# Side-chain replacements in an antibody Fv against a transposase

Transposase target: MIRIDSIWLATELMDMRAGTETALARVIAVFGAAKPHCAYLFANRRATRMKVLVHDGFGIWLAARRLNQGKFHWPGIRHGSEMQLDIEQLQALVLGLPWQRAGSSGAITRL

Starting Fv, with heavy (HC) and light (LC) chains each numbered sequentially: VH: EVQLVQSGPELKKPGASVKVSCKASGYTFTYMAINWVRQAPGQGLEWMGWIIDGLDKTTYADDFKGRFVFSLDTSVSTAYLQISSLKAEDTAVYYCERPGPDSNWGQGTLVTVSS VL: DIQVTQSPSSLSASVGDRVTITCITSTDIGSFLNWYQQKPGKVPKLLISGASNLRPGVPSRFSGSGSGTDFTLTISSLQPEDVATYYCLQLYGDPSTFGQGTKVEIK

This is the structural model for those sequences.
């Protein structure tokens, strides 16, 4: 089991053809760092595909995800350039479900 | 209060070397990236490359492969740019920059190379 | 390397004019483009990140738009303090690439 302490979502869009080194450059452009035990999430413009760059303490890896139907509920630019998620929010996000519900686990906006 | 403070201006002769320092304060330097940017007198910005702590990753743009070396000393939160075998065309202001949402630029270091 | 073509290279406009600066990239870079302002004798300053994210403290007359290959910086009502050179930077590729800059002057 890979330990992940923090989950960060970028509102900046990424072309999904990016490889691991290109995705790392994206993480640095948005977050300024690639910290161990952190996951960094990006989506395409249509929010039909997403990528996750993970630093697991020993290295980095990149996972890609596509929904057969529907879209990821990706926050728009008015929510800032990045947001922090908890695990329940991530689980809902990757299933294409709403995750920013009022009165539940709120999104953490990093400004 | 993130701050990047660079070393002072340098006047050098062709063939010499110079080492520009860029000290970070106001944040944890570990796992952070530093970009280096050159600006020759009257010219535009040139992206030179970047270095990141903790991932053994350094990239140089093509024009800066060879004589230009980036390094880090995380114990003193300082990034370095070393230029060897200086040429007159290396005369420029050299900036360090912290990328990302808290983007911050050092004040620049003028390196003048003249015979 | 990803090529960035910035236009115009210079412009003069009157106070209050709408100013538009464009950057076109050689490949689709999503929204990984920053805009920087460099006033005469000063260090560059990040104005807009991710093509359209206005940085805190930057006047609302500045805006950015575009994705893919075509990007625009707009100053809705040019002010005297906006005299500067403006640069775009693509952050998609490694290495990154600056546009050549656009010098903005008051007529």
């Amino acid at each position: 089991m890979i330990r992940i302490d923090s989950i960060w979502l970028a509102t900046e869009l990424m072309d999904m053809r990016a490889g691991t080194e290109t995705a790392l450059a994206r993480v640095i452009a948005v977050f300024g760092a690639a910290k161990p035990h952190c996951a960094y999430l990006f989506a395409n413009r249509r929010a039909t595909r997403m990528k996750v760059l993970v630093h697991d303490g020993f290295g980095i890896w990149l996972a890609a995800r596509r929904l057969n139907q529907g879209k990821f509920h990706w926050p728009g630019i008015r929510h800032g350039s990045e947001m922090q998620l908890d695990i329940e929010q991530l689980q809902a996000l990757v299933l294409g479900l709403p995750w920013q519900r009022a009165g539940s686990s709120g999104a953490i906006t990093r400004l | 209060e993130v701050q990047l403070v660079q070393s002072g201006p340098e006047l050098k002769k062709p063939g010499a070397s110079v080492k520009v320092s860029c000290k970070a304060s106001g944040y944890t330097f570990t796992y952070m990236a530093i970009n280096w940017v050159r600006q020759a007198p009257g010219q535009g910005l040139e992206w030179m490359g970047w270095i990141i702590d903790g991932l053994d990753k350094t990239t140089y743009a093509d024009d800066f492969k060879g004589r230009f070396v980036f390094s880090l000393d995380t114990s003193v939160s300082t990034a370095y740019l070393q230029i060897s075998s200086l040429k007159a065309e290396d005369t420029a202001v050299y900036y360090c920059e912290r990328p990302g949402p808290d983007s911050n630029w050092g004040q620049g270091t003028l390196v003048t190379v003249s015979s | 390397d990803i090529q960035v073509t910035q236009s115009p290279s210079s412009l003069s406009a009157s106070v209050g004019d709408r100013v538009t600066i464009t950057c076109i990239t050689s490949t689709d870079i999503g929204s990984f483009l920053n805009w920087y302002q460099q006033k005469p004798g000063k260090v560059p300053k990040l104005l807009i990140s991710g093509a359209s994210n206005l940085r805190p403290g930057v006047p609302s007359r500045f805006s950015g738009s575009g994705s893919g290959t075509d990007f625009t910086l707009t100053i809705s009502s040019l002010q005297p303090e906006d005299v500067a050179t403006y640069y775009c930077l693509q952050l998609y590729g490694d290495p990154s690439t600056f546009g050549q800059g656009t010098k903005v002057e008051i007529k």

Every structure and outcome here was predicted, and no binding was measured.

## Design 1: LC Phe32 to Tyr

With LC Phe32 to Tyr, the binder's predicted hold on the target tightened. This CDR-L1 phenylalanine had rested against target Leu13, Met14, Arg26, Ala29, Val30 and Phe42. Tyrosine touched target Glu12, Leu13, Arg26 and Ala29 and hydrogen-bonded to the Leu13 backbone. That bond probably outweighed the losses, which included a hydrogen bond from LC Tyr92 to target Asp15. This design became the baseline.

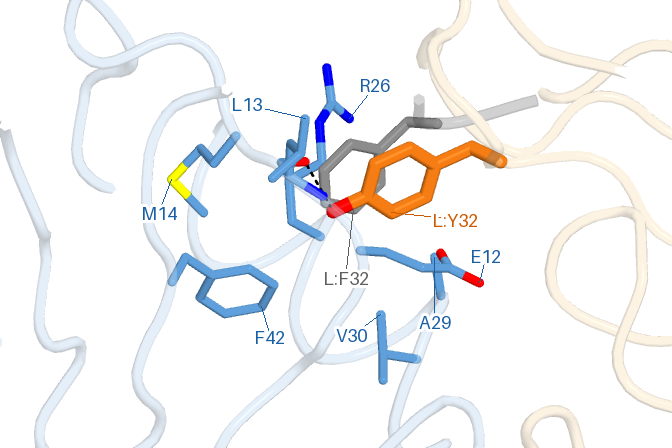
LC Phe32 (gray) to Tyr (orange), with target residues in blue, including Leu13, Arg26 and Ala29. The close-ups each come from a single predicted structure, whose polar contacts are dashed; some don't hold up in repeat predictions, and the text doesn't count them.

## Design 2: HC Pro99 to Lys and LC Ser52 to Asp

Once HC Pro99 became Lys and LC Ser52 became Asp, the modelled interaction was severely undermined. The CDR-H3 proline had only grazed target Ile28 and Gly32, as had the CDR-L2 serine target Ile77. No reliable pose emerged, so contacts could not explain the loss. Both replacements were dropped.

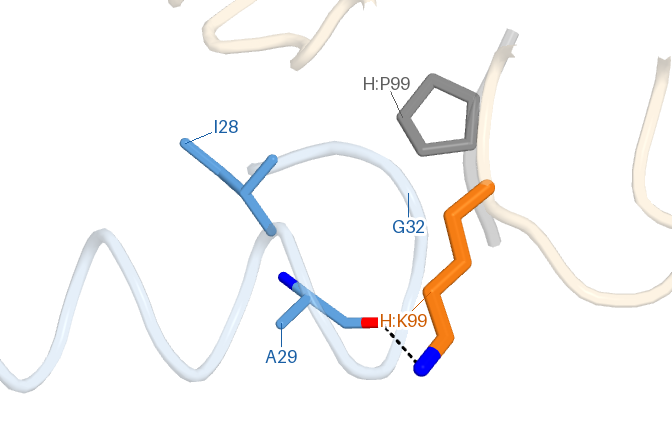
HC Pro99 to Lys, with target Ile28, Ala29 and Gly32.

## Design 3: HC Met32 to Tyr

The HC Met32 to Tyr variant gained predicted affinity. In CDR-H1, methionine had packed only against target Ala33, whereas tyrosine also reached Gly32 and Lys35. The broad ring and its polar tip plausibly suited this target loop better. The replacement joined the baseline.

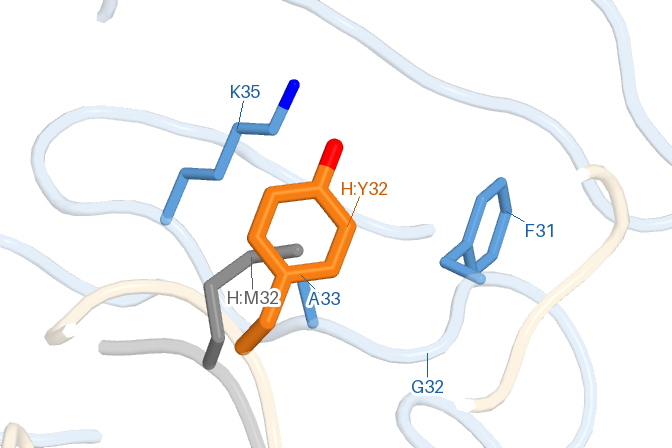
HC Met32 to Tyr, with target Gly32, Ala33 and Lys35.

## Design 4: HC Gly54 to Ser and LC Asp94 to Thr

Applied together, HC Gly54 to Ser and LC Asp94 to Thr were predicted to benefit binding. The CDR-H2 glycine had scarcely reached target His55. Serine hydrogen-bonded to the target Ala34 backbone and, through its own backbone, to His55. In CDR-L3, threonine brushed target Ala25, where aspartate had made no lasting contact. The new bonds offered a likely explanation, but neither replacement was tested alone. Both entered the baseline.

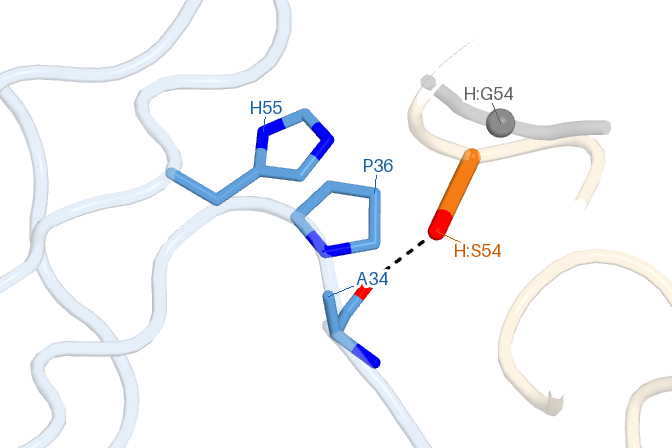
HC Gly54 to Ser, with target Ala34, Pro36 and His55.

## Design 5: LC Gly50 to Glu and LC Tyr92 to His

The variant with LC Gly50 to Glu and LC Tyr92 to His was predicted to engage the target less strongly than the baseline did. The CDR-L2 glycine had lightly touched target Glu12. Glutamate reached target Val30 and Ser81 but put a negative charge beside Glu12. In CDR-L3, histidine kept tyrosine's contacts with target Arg26 and added a hydrogen bond. Charge repulsion was a plausible cause, though the two effects could not be separated. Neither replacement was kept.

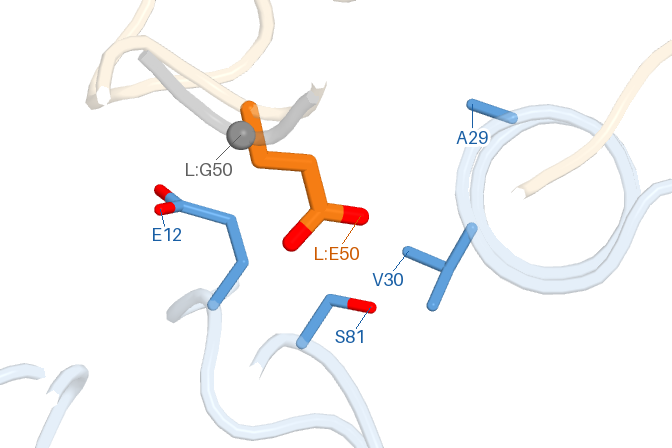
LC Gly50 to Glu, with target Glu12, Val30 and Ser81.

## Design 6: LC Gly30 to Asp

With LC Gly30 to Asp, the computed hold on the target was essentially unchanged. The CDR-L1 glycine had lacked a stable partner, while aspartate formed a salt bridge with target Arg45. The cost of stripping water from the charges may have cancelled their attraction. The baseline stood.

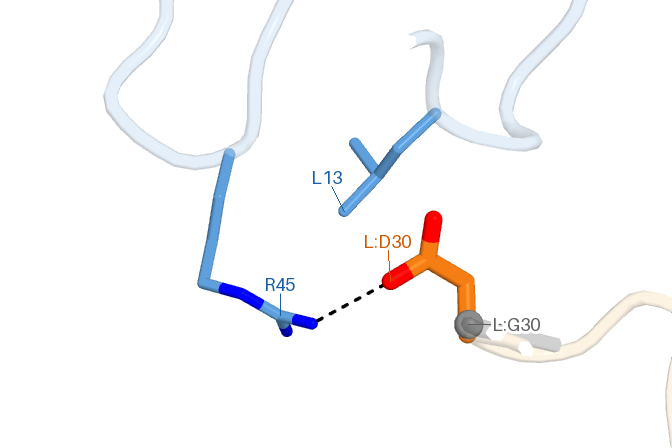
LC Gly30 to Asp, with target Leu13 and Arg45.

## Design 7: LC Tyr32 to Phe

Once LC Tyr32 was returned to Phe, the predicted interaction was weakened. The ring still met target Glu12, Arg26, Ala29 and Val30, but both the packing and the hydrogen bond with Leu13 disappeared. Since only the hydroxyl differed, this supported its role as an anchor. Tyrosine stayed.

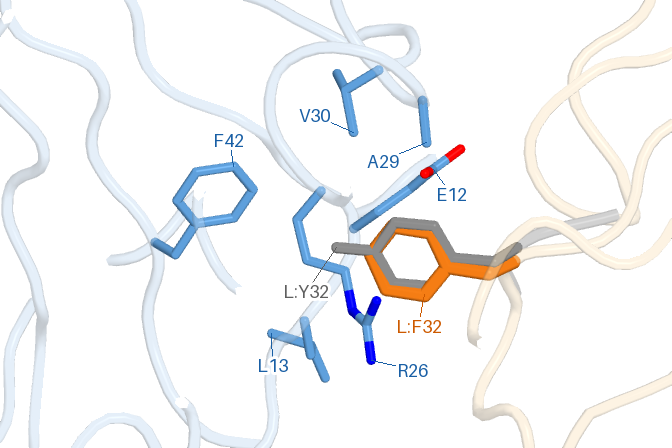
LC Tyr32 to Phe, with target Glu12, Leu13 and Arg26.

## Design 8: LC Gly50 to Arg

The LC Gly50 to Arg variant lost predicted affinity. Where glycine had made little contact, arginine lay against target Glu12 and Val30, hydrogen-bonded to Ser81 and the Val30 backbone, and formed a salt bridge with Glu82. These additions did not explain the result. Burying a long, charged side chain here may have been costly, which would also fit design 5. Glycine was retained.

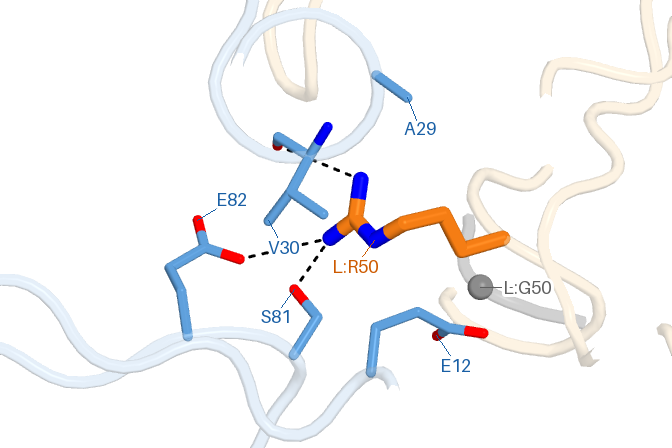
LC Gly50 to Arg, with target Glu12, Val30, Ser81 and Glu82.

## Design 9: HC Tyr32 to Pro

Applied to the baseline, HC Tyr32 to Pro was predicted to be highly detrimental to binding. Tyrosine's contacts with target Ala33 and Lys35 vanished and the pose shifted. Two flanking backbone hydrogen bonds also broke, from HC Tyr31 to target Ala34 and from HC Ala33 to target Gly32. Proline, which restricts backbone geometry, probably distorted CDR-H1. It was discarded.

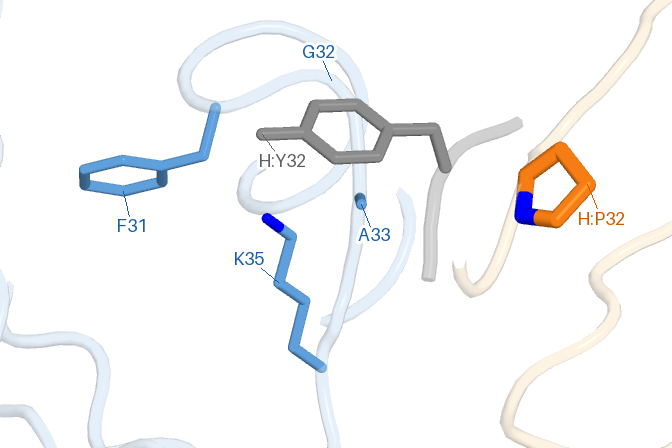
HC Tyr32 to Pro, with target Gly32, Ala33 and Lys35.

## Design 10: HC Leu55 to Phe

In the model, the HC Leu55 to Phe variant engaged the target less strongly than the baseline did. The CDR-H2 leucine had fitted among target Leu24, Ala34 and Ile60. Phenylalanine exchanged Ala34 for target His55 and Gly59, while HC Ser54 lost its bond to His55. The larger ring may have nudged the binder loop out of place. Leucine stayed.

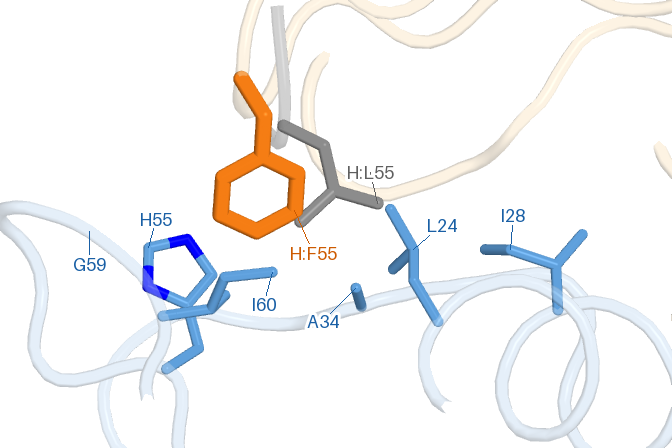
HC Leu55 to Phe, with target Leu24, His55 and Ile60.

## Design 11: LC Ser49 to Arg

With LC Ser49 to Arg, the binder's predicted hold stayed about the same. This framework serine had skimmed target Ser81, whereas arginine hydrogen-bonded to the target Val30 backbone. Immobilizing such a flexible side chain perhaps offset the bond. It was not carried forward.

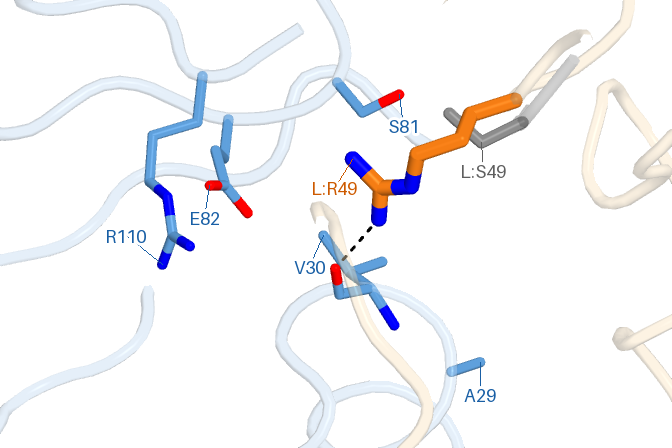
LC Ser49 to Arg, with target Val30, Ser81 and Glu82.

## Design 12: HC Ser54 to Leu and LC Tyr32 to Arg

Once HC Ser54 became Leu and LC Tyr32 became Arg, the computed interaction was badly undermined. The serine had bonded to target Ala34 and His55, and the tyrosine to target Leu13. Removing both anchors could account for the loss, but the variant gave no trustworthy pose to check. The baseline was kept.

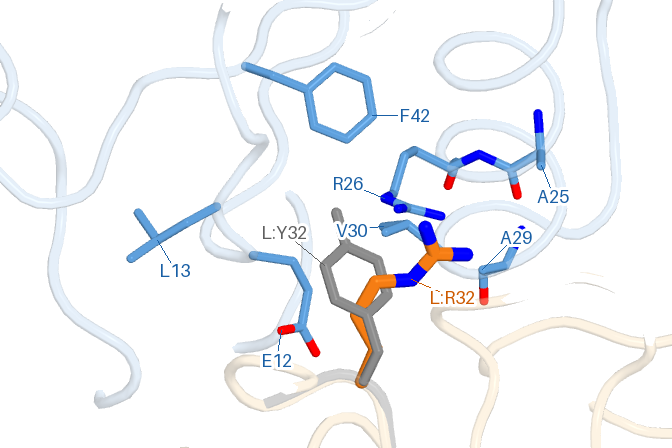
LC Tyr32 to Arg, laid onto the baseline pose, with target Glu12, Leu13 and Arg26.

## Design 13: LC Tyr32 to Ile

The LC Tyr32 to Ile variant lost modelled affinity. Isoleucine still touched target Glu12 and Arg26 but gave up Leu13, Ala29 and Val30. Short, branched and lacking a hydroxyl, it apparently could not bridge the target's loop and helix. It was dropped.

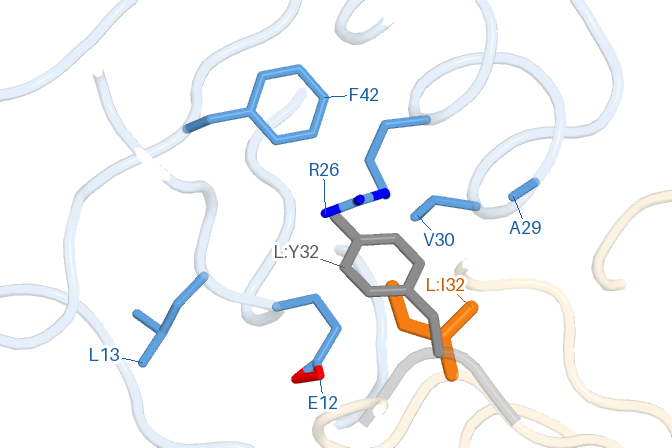
LC Tyr32 to Ile, with target Leu13, Arg26, Ala29 and Val30.

## Design 14: HC Tyr32 to Phe and LC Tyr32 to Phe

Applied to both HC and LC, Tyr32 to Phe was predicted to impair binding. HC Phe32 kept target Ala33 but lost Lys35, and LC Phe32 again lost target Leu13. The LC replacement had been unfavorable alone, so the HC share remained uncertain. Both tyrosines stayed.

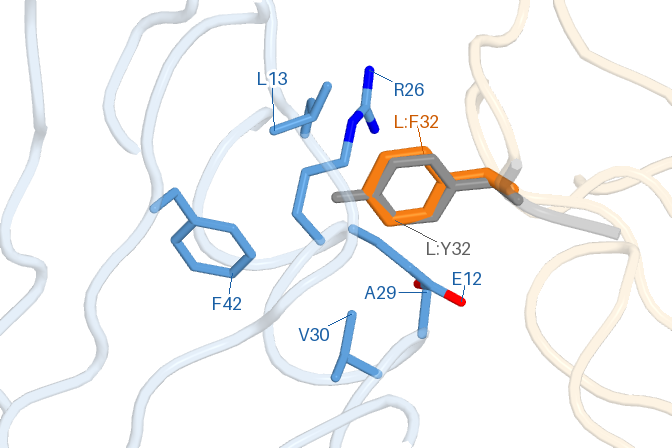
LC Tyr32 to Phe, with target Leu13, Ala29 and Val30.

## Design 15: HC Ala33 to Trp

The HC Ala33 to Trp variant was expected to engage the target less strongly than the baseline did. Tryptophan preserved this CDR-H1 alanine's backbone bond to target Gly32 and added packing that included Leu24, Val27 and Ile28. However, HC Ile52 lost target Ala33 and HC Leu55 lost target Ile60, suggesting that the indole crowded CDR-H2. Alanine was retained.

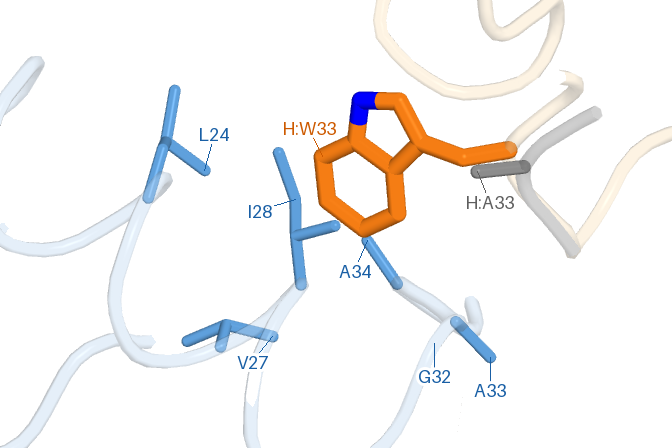
HC Ala33 to Trp, with target Leu24, Val27, Ile28 and Gly32.

## Design 16: HC Ser54 to Trp

With HC Ser54 to Trp, the predicted hold on the target loosened. Tryptophan still bonded to the target Ala34 backbone and leaned on Ala34, His55 and Ile60, but the hydrogen bond to His55 was gone. HC Ile52 and HC Leu55 also lost packing, so bulk again seemed to disturb its neighbors. Serine stayed.

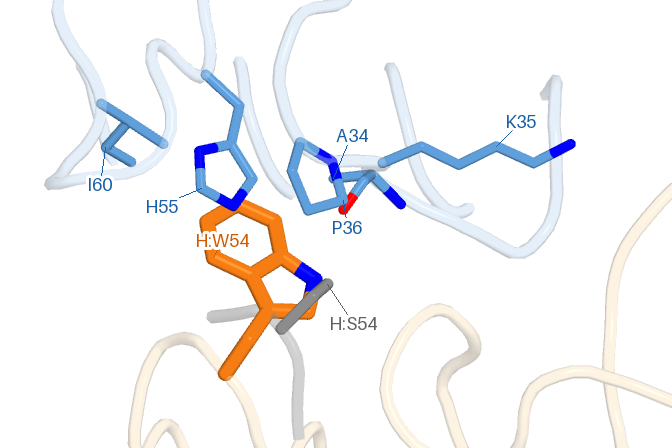
HC Ser54 to Trp, with target Ala34, His55 and Ile60.

## Design 17: HC Tyr31 to Ser and HC Ala33 to Tyr

Once HC Tyr31 became Ser and HC Ala33 became Tyr, the predicted interaction was greatly weakened. Both CDR-H1 positions kept their backbone bonds. Serine still touched target Lys35 but not Pro36, the new tyrosine reached target Ile28, and HC Ile52 lost target Ala33. Lost ring packing and crowding may have combined, although the contacts hardly explained so large a drop. Neither replacement was kept.

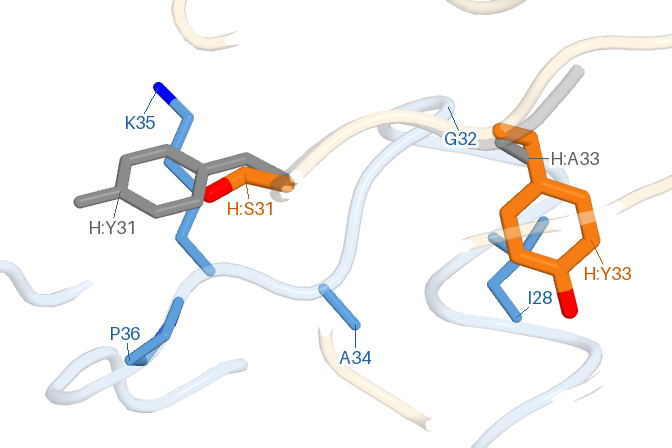
HC Tyr31 to Ser and HC Ala33 to Tyr, with target Ile28, Gly32, Ala34, Lys35 and Pro36.

## The final design

Design 4 was the best overall, carrying LC Phe32 to Tyr, HC Met32 to Tyr, HC Gly54 to Ser and LC Asp94 to Thr. Its predicted binding was far better than that of the starting Fv, with moderate confidence in the modelled interface.

Final sequences: VH: EVQLVQSGPELKKPGASVKVSCKASGYTFTYYAINWVRQAPGQGLEWMGWIIDSLDKTTYADDFKGRFVFSLDTSVSTAYLQISSLKAEDTAVYYCERPGPDSNWGQGTLVTVSS VL: DIQVTQSPSSLSASVGDRVTITCITSTDIGSYLNWYQQKPGKVPKLLISGASNLRPGVPSRFSGSGSGTDFTLTISSLQPEDVATYYCLQLYGTPSTFGQGTKVEIK

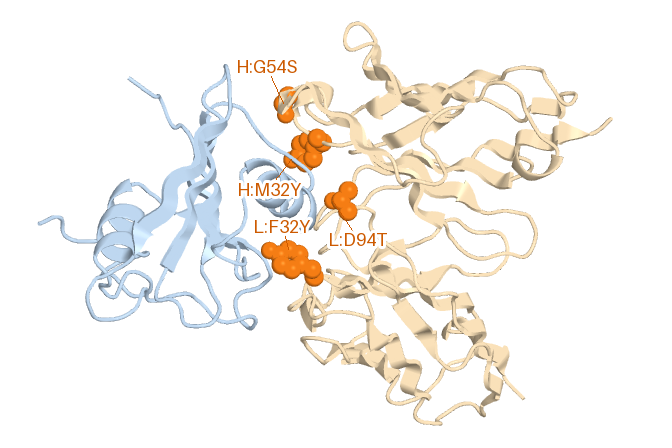
The final complex, with the target pale blue, the binder pale orange and side chains that differ from the start as orange spheres.

## What this target wants from a binder

The predictions favored hydrogen bonds to the target's loop backbone, supported by close packing. LC position 32 did best with tyrosine, its ring against the target helix at Arg26, Ala29 and Val30 and its hydroxyl bonded to Leu13. Along the target loop from Gly32 to Pro36, they favored HC Tyr31, HC Tyr32 and a small HC Ala33. Beside these, a small polar HC Ser54 and an aliphatic HC Leu55 fared better than large rings.

Other contacts were never varied, including HC Trp50 with target Ile28, HC Pro101 with target Phe31, and the salt bridge from HC Lys57 to target Glu21.

The predictions disfavored proline at HC 32, bulky aromatics at HC 33, 54 and 55, and long charged side chains at LC 50. New charges at LC 30 and 49 brought no clear gain. Overall, they favored preserving the backbone bonds and neighboring packing over simply adding contacts.